Notebook: redesigning a minibinder against a DUF1896 family protein

The target is a DUF1896 family protein from Bacteroidales, and the chain shown may be only one domain of it. Everything below, structures and outcomes alike, is computed; nothing has been measured in an assay.

Target sequence: MKQPLEKEMDYFAAYLYGHLRDHRFPEVTDTEFINARAGEAYKTMTRLILEGRSQPVAEELAMRVLLNGYYVSRWDVIFNLLEELFHNDLPTEEAKIEWADLLLGLRYINAILDKYEVNGDFLSRDDYQPLQNELAGMISEIIKKTRDVLQ

Starting binder, 73 residues: QITEEEEMSLIRKLKDYLIDNDIIFFRDDDDDDDDDDDFEDFDDEDDFEDFLEIIEMFIRAQIELIRYQRENQ

The binder lays two helices and the loop leading out of the first against a mostly helical face of the target. On helix 1, M8, I11 and R12 sit by the target's E94, A95, E98 and W99, with R12 forming a salt bridge to E98. L14 and K15 reach the target's L102, and E7 lies against its L150. In the loop, I24 covers the target's G105 and L106 and pairs backbone to backbone with its R107, which F26 also touches. On helix 2, F48, F51 and L52 cover the target's Y108, M138, E141, I142 and K145. Further along, E56 forms a salt bridge with K145, and I59, R60 and I63 rest on V149 and L150. Each round below changes the best design so far and is compared with it.

1. Round 1 makes the substitutions K15Q (helix 1) and L52Q (helix 2). The pair scores far below the starting design, which stays the best design so far. K15 had lain against the target's D101 and L102, and L52 against its I142 and K145. The model finds no reliable placement for the variant, so its new contacts can't be read. One plausible reason is that glutamine gives up lysine's charge beside an acid at 15 and leucine's greasy surface at 52, but the two losses aren't separated.

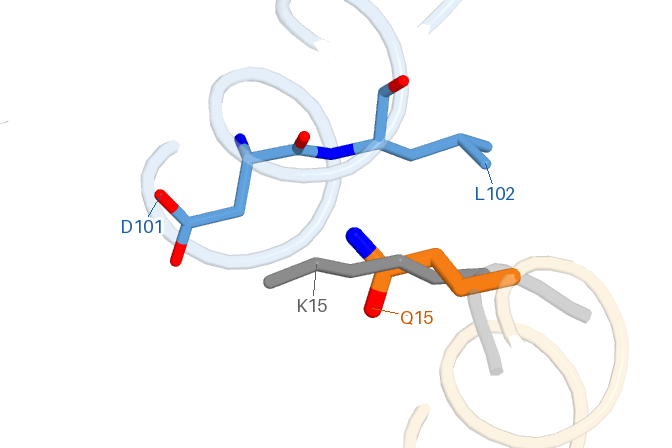
K15Q on the binder, with the old side chain in gray, the new one in orange and the target's D101 and L102 in blue. The close-ups each come from a single predicted structure, whose polar contacts are dashed; the text goes by what most predictions agree on, which may be fewer bonds.

2. Round 2 makes the substitutions I24L (loop) and I59A (helix 2). Together they are predicted to impair binding, and neither is kept. I24 had covered the target's G105 and L106 and paired with the backbone of R107; L24 only grazes R107. A59 still touches the target's V149 but no longer L150, while L52 picks up E141. Alanine's smaller side chain probably covers less of the target, though the round can't say which change costs more.

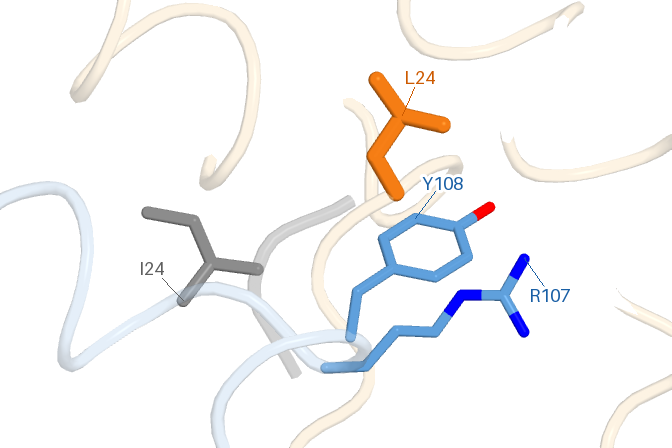
I24L, with the old binder laid onto the new pose and the target's R107 and Y108 drawn.

3. Round 3 makes the substitutions L14Y (helix 1) and I23Y (loop). The calculation strongly disfavors the pair, and the best design so far is unchanged. L14 had rested on the target's L102, while I23 made only slight contact with R107. No trustworthy pose emerges for the variant. Tyrosine is much bulkier than either original residue, so crowding is a reasonable guess, at one site or both.

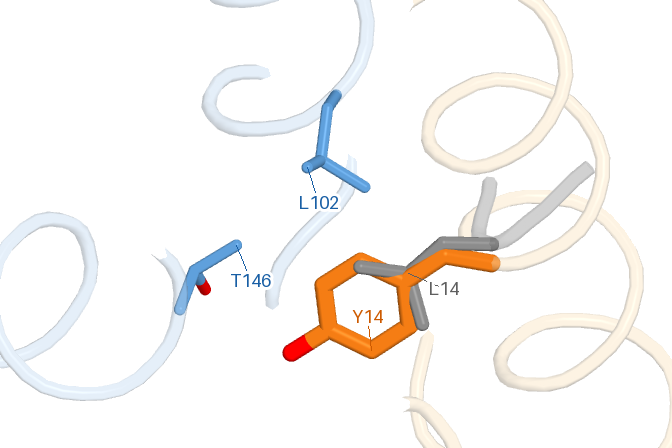
L14Y on helix 1 of the binder, with the target's L102 and T146 drawn.

4. Round 4 makes the substitutions F42M (loop) and R60F (helix 2). They are predicted to be harmless, scoring level with the best design so far, which is retained. M42 keeps F42's contact with the target's R107 and adds A111. F60 makes a weaker contact with V149 than R60 did. Methionine is still large and nonpolar, which may be why position 42 accepts it.

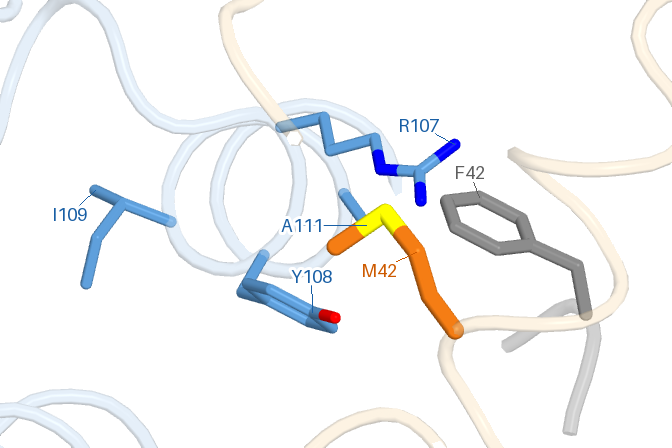
F42M, with the old binder laid onto the new pose and the target's R107, Y108, I109 and A111 drawn.

5. Round 5 makes the substitutions M8W (helix 1) and F48Y (helix 2). The pair is predicted to be very harmful and is dropped. M8 had lain against the target's E94, A95 and E98, and F48 against its Y108, M138, E141 and I142. The variant's pose is too uncertain to show what replaces those contacts. Both new side chains are larger, and tyrosine also brings a polar hydroxyl to a largely nonpolar patch; either could hurt, and nothing here tells them apart.

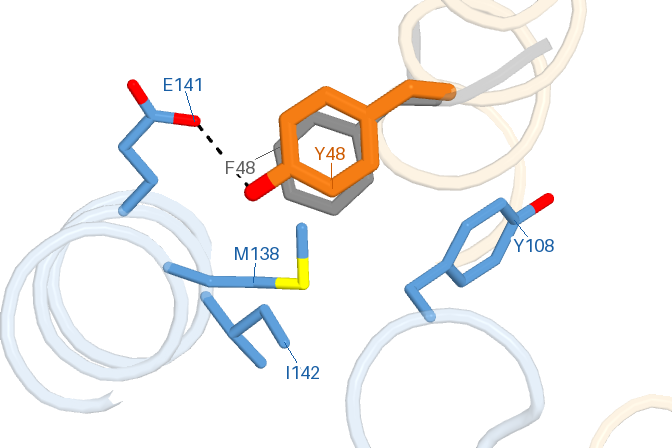
F48Y on helix 2 of the binder, with the target's Y108, M138, E141 and I142 drawn.

6. Round 6 makes the substitutions E4L (helix 1) and I23V (loop). The result is predicted to be neutral, and the design carried forward stays the same. E4 had hydrogen-bonded to the target's T92, and L4 makes no lasting contact. V23 likewise loses I23's faint touch on R107. The hydrogen bond to T92 therefore seems to contribute little, perhaps because it lies at the edge of the interface.

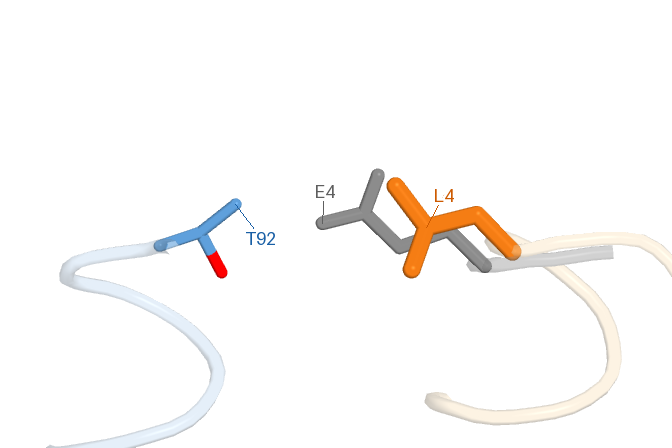
E4L near the start of the binder's helix 1, with the target's T92 drawn.

7. Round 7 makes the substitutions R12E (helix 1) and F51L (helix 2). The variant scores below the best design so far, and both changes are set aside. R12 had formed a salt bridge with the target's E98; E12 puts a second negative charge beside it. L51 keeps F51's contact with the target's L106 but loses Y108 and I142. Repulsion at 12 and the smaller side chain at 51 are both believable causes, and they arrive together.

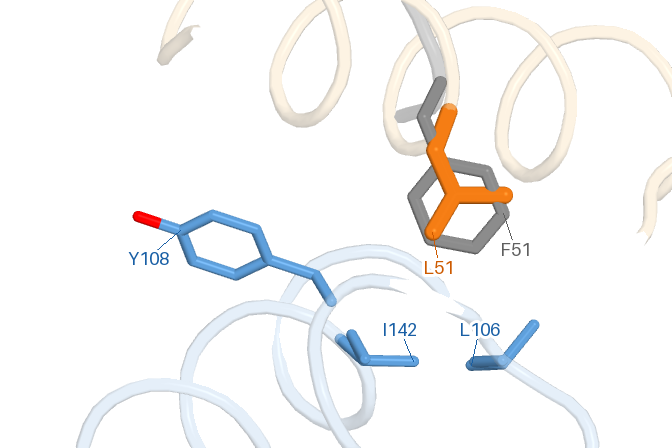
F51L on helix 2 of the binder, with the target's L106, Y108 and I142 drawn.

8. Round 8 makes the substitutions R12A (helix 1) and I24V (loop). The calculation neither favors nor disfavors them, so the best design so far stands. A12 has no salt bridge and hardly meets the target's E98. V24, like L24 in round 2, gives up G105, L106 and the backbone pairing with R107. Since the prediction holds steady anyway, these contacts look dispensable in this setting; the contacts don't explain why.

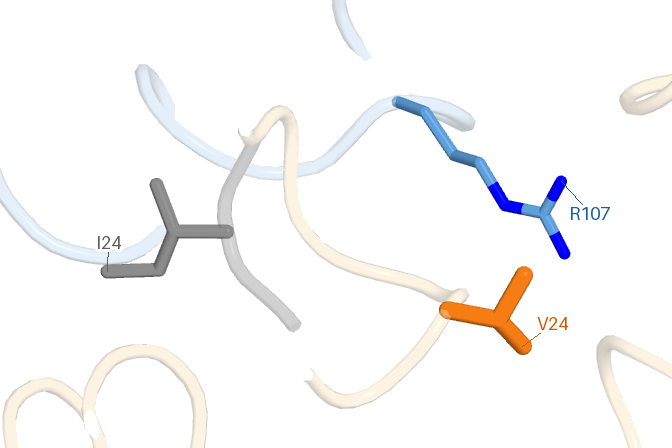
I24V, with the old binder laid onto the new pose and the target's R107 drawn.

9. Round 9 makes the substitutions F42Q (loop) and L52T (helix 2). The pair scores far below the best design so far and goes no further. F42 had touched the target's R107, and L52 its I142 and K145. Once again the model offers no dependable pose. Threonine is smaller and more polar than leucine, so a poorer fit against I142 is likely. This is the second steep drop with a polar residue at 52, though each came with a different partner.

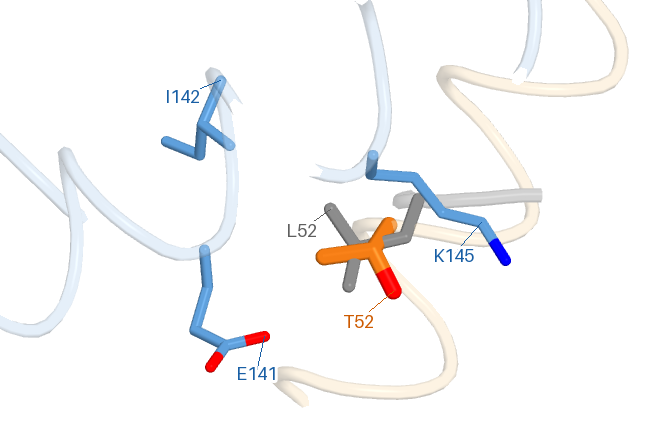
L52T on helix 2 of the binder, with the target's E141, I142 and K145 drawn.

10. Round 10 makes the substitutions E7Y (helix 1) and F26Y (loop). Together they are predicted to improve binding by a large margin, and both are carried forward. E7 had touched only the target's L150. Y7 keeps that contact, adds T146 and R147, and hydrogen-bonds to T146. Nearby, E4 now forms a salt bridge with R147 and I11 reaches T146. Y26 exchanges F26's contact with R107 for one with G105. Tyrosine's ring and hydroxyl plausibly suit the mixed surface around position 7, but the pair shares the credit.

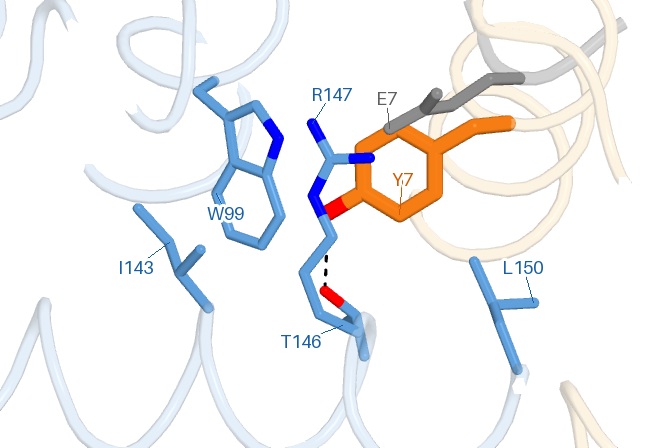
E7Y on helix 1 of the binder, with the target's W99, I143, T146, R147 and L150 drawn.

11. Round 11 makes the substitutions R12K (helix 1) and Y26S (loop). They are predicted to be harmless, and the best design so far keeps R12 and Y26. K12 still lies against the target's E98 but forms its salt bridge with E94 instead. S26 loses G105 and only brushes R107. Lysine keeps the positive charge, which probably explains its easy acceptance. That little changes without Y26 hints that Y7 brought more of the previous gain, though R12K changed as well.

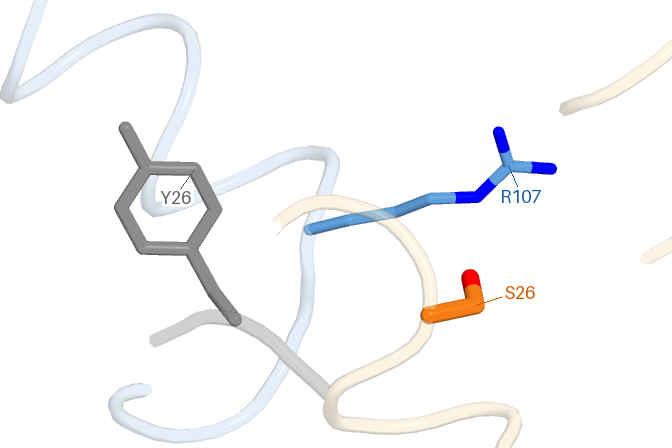
Y26S, with the old binder laid onto the new pose and the target's R107 drawn.

12. Round 12 makes the substitutions D47T and E53D (both helix 2). The score is essentially unchanged, and neither substitution is adopted. D47 had formed a salt bridge with the target's R107 and a hydrogen bond from its own backbone to Y108. T47 has neither, but does rest on Y108. Position 53 makes no steady contact in either version. The new contact with Y108 may offset the lost charge pairing.

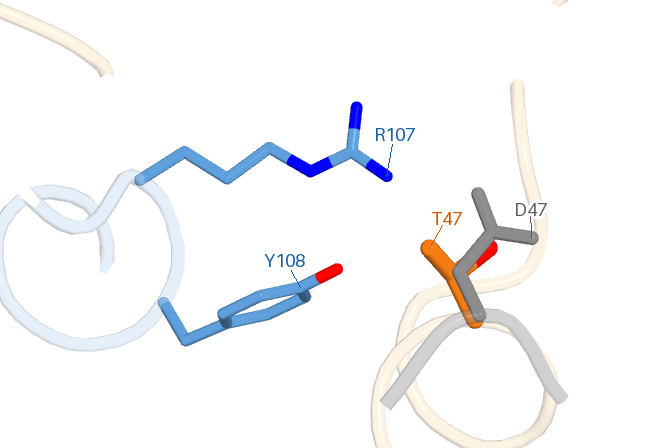
D47T on helix 2 of the binder, with the target's R107 and Y108 drawn.

13. Round 13 makes the substitutions F25Y and Y26N (both in the loop). This pair is predicted to make no real difference, so the best design so far remains in place. F25 had only grazed the target's G105 and R107; Y25 settles against G105. N26 loses Y26's contact with G105 and finds nothing steady in return. One aromatic ring may simply be standing in for the other beside that glycine.

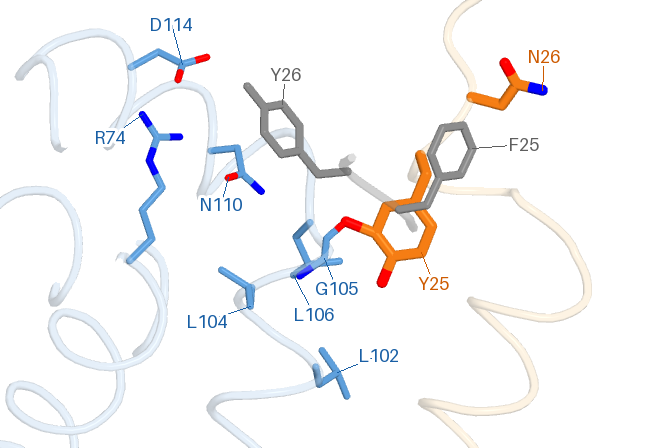
F25Y and Y26N in the binder's loop, with the target's R74, L102, L104, G105, L106, N110 and D114 drawn.

14. Round 14 makes the substitutions I55D and E56D (both helix 2). The calculation disfavors them heavily, and both are discarded. I55 had lain against the target's K145, while E56 formed a salt bridge with K145 and also touched V149. No reliable pose is available for the variant. Aspartate at 55 swaps a greasy side chain for a charged one, and at 56 it keeps the charge on a shorter side chain. The first is the more drastic change, but the round doesn't isolate it.

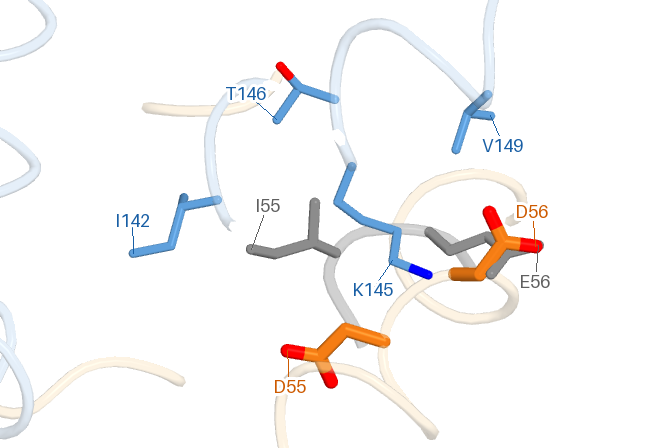
I55D and E56D, with the variant laid onto the earlier design's pose and the target's I142, K145, T146 and V149 drawn.

15. Round 15 makes the substitutions I2F (loop) and R12K (helix 1). The variant is predicted to bind about as well as the best design so far, which is kept. F2 holds I2's contact with the target's L150. K12 again forms a salt bridge with E94 while touching E98, and F25 gains contact with R107. Both replacements preserve the character of the original, nonpolar at 2 and positive at 12, which fits the flat result.

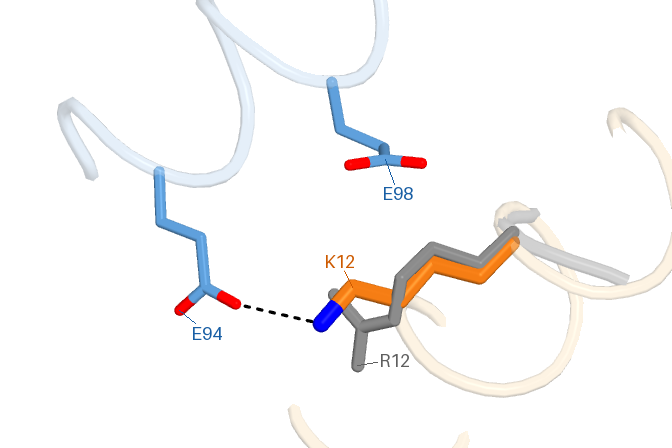
R12K on helix 1 of the binder, with the target's E94 and E98 drawn.

16. Round 16 makes the substitutions F25E and D28F (both in the loop). The pair scores above the best design so far, and both are kept. E25 pairs backbone to backbone with the target's G105, where F25 had made only light contact. F28 covers the target's P26, which D28 did not reach. Y26 also gains D101 and L104, with its side chain hydrogen-bonding to the backbone of D101. A nonpolar ring suits a proline, so F28 may well help, but E25 can't be ruled out.

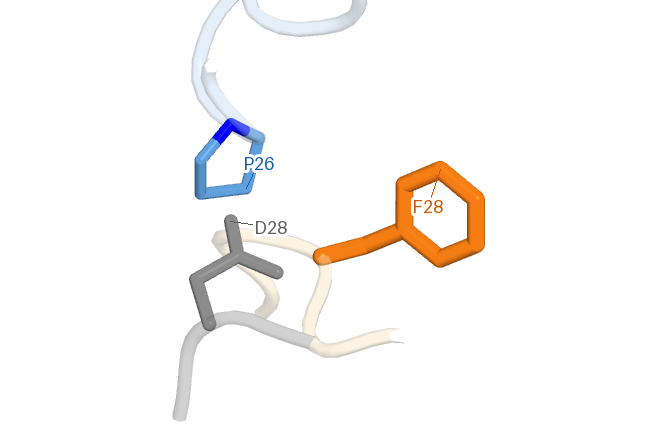
D28F, with the old binder laid onto the new pose and the target's P26 drawn.

The best design overall is the one from round 16. It carries E7Y, F26Y, F25E and D28F, and is predicted to bind far better than the starting design.

Final binder: QITEEEYMSLIRKLKDYLIDNDIIEYRFDDDDDDDDDDFEDFDDEDDFEDFLEIIEMFIRAQIELIRYQRENQ

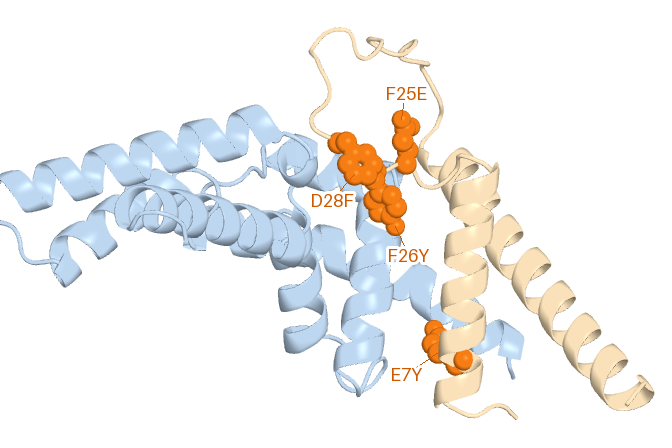
The whole final complex, with the target in pale blue, the binder in pale orange and the side chains that differ from the start shown as orange spheres.

What this target wants from a binder, as far as the predictions go, is a greasy helix 2, a tyrosine on helix 1 and a loop that follows the target's 101 to 107 stretch. On helix 2, they favor keeping leucine at 52, since both polar replacements came with steep losses, and phenylalanine at 48 and 51, beside the target's Y108 and I142. They also favor isoleucine at 55 and glutamate at 56, near K145. The evidence at 48, 51, 55 and 56 comes from paired changes.

On helix 1, the predictions favor tyrosine at 7, against the target's T146, R147 and L150. Position 12 accepts arginine, lysine or even alanine; a negative charge there, facing E94 and E98, is best avoided, although the glutamate tested came with F51L. Leucine at 14, methionine at 8 and lysine at 15 are safest left alone, again on paired evidence.

In the loop, the favored combination is glutamate at 25, tyrosine at 26 and phenylalanine at 28, the last against P26. Tyrosine at 26 seemed replaceable before the other two were present, and has not been retested since. At 42, methionine is tolerated, while glutamine appeared only in a failed pair.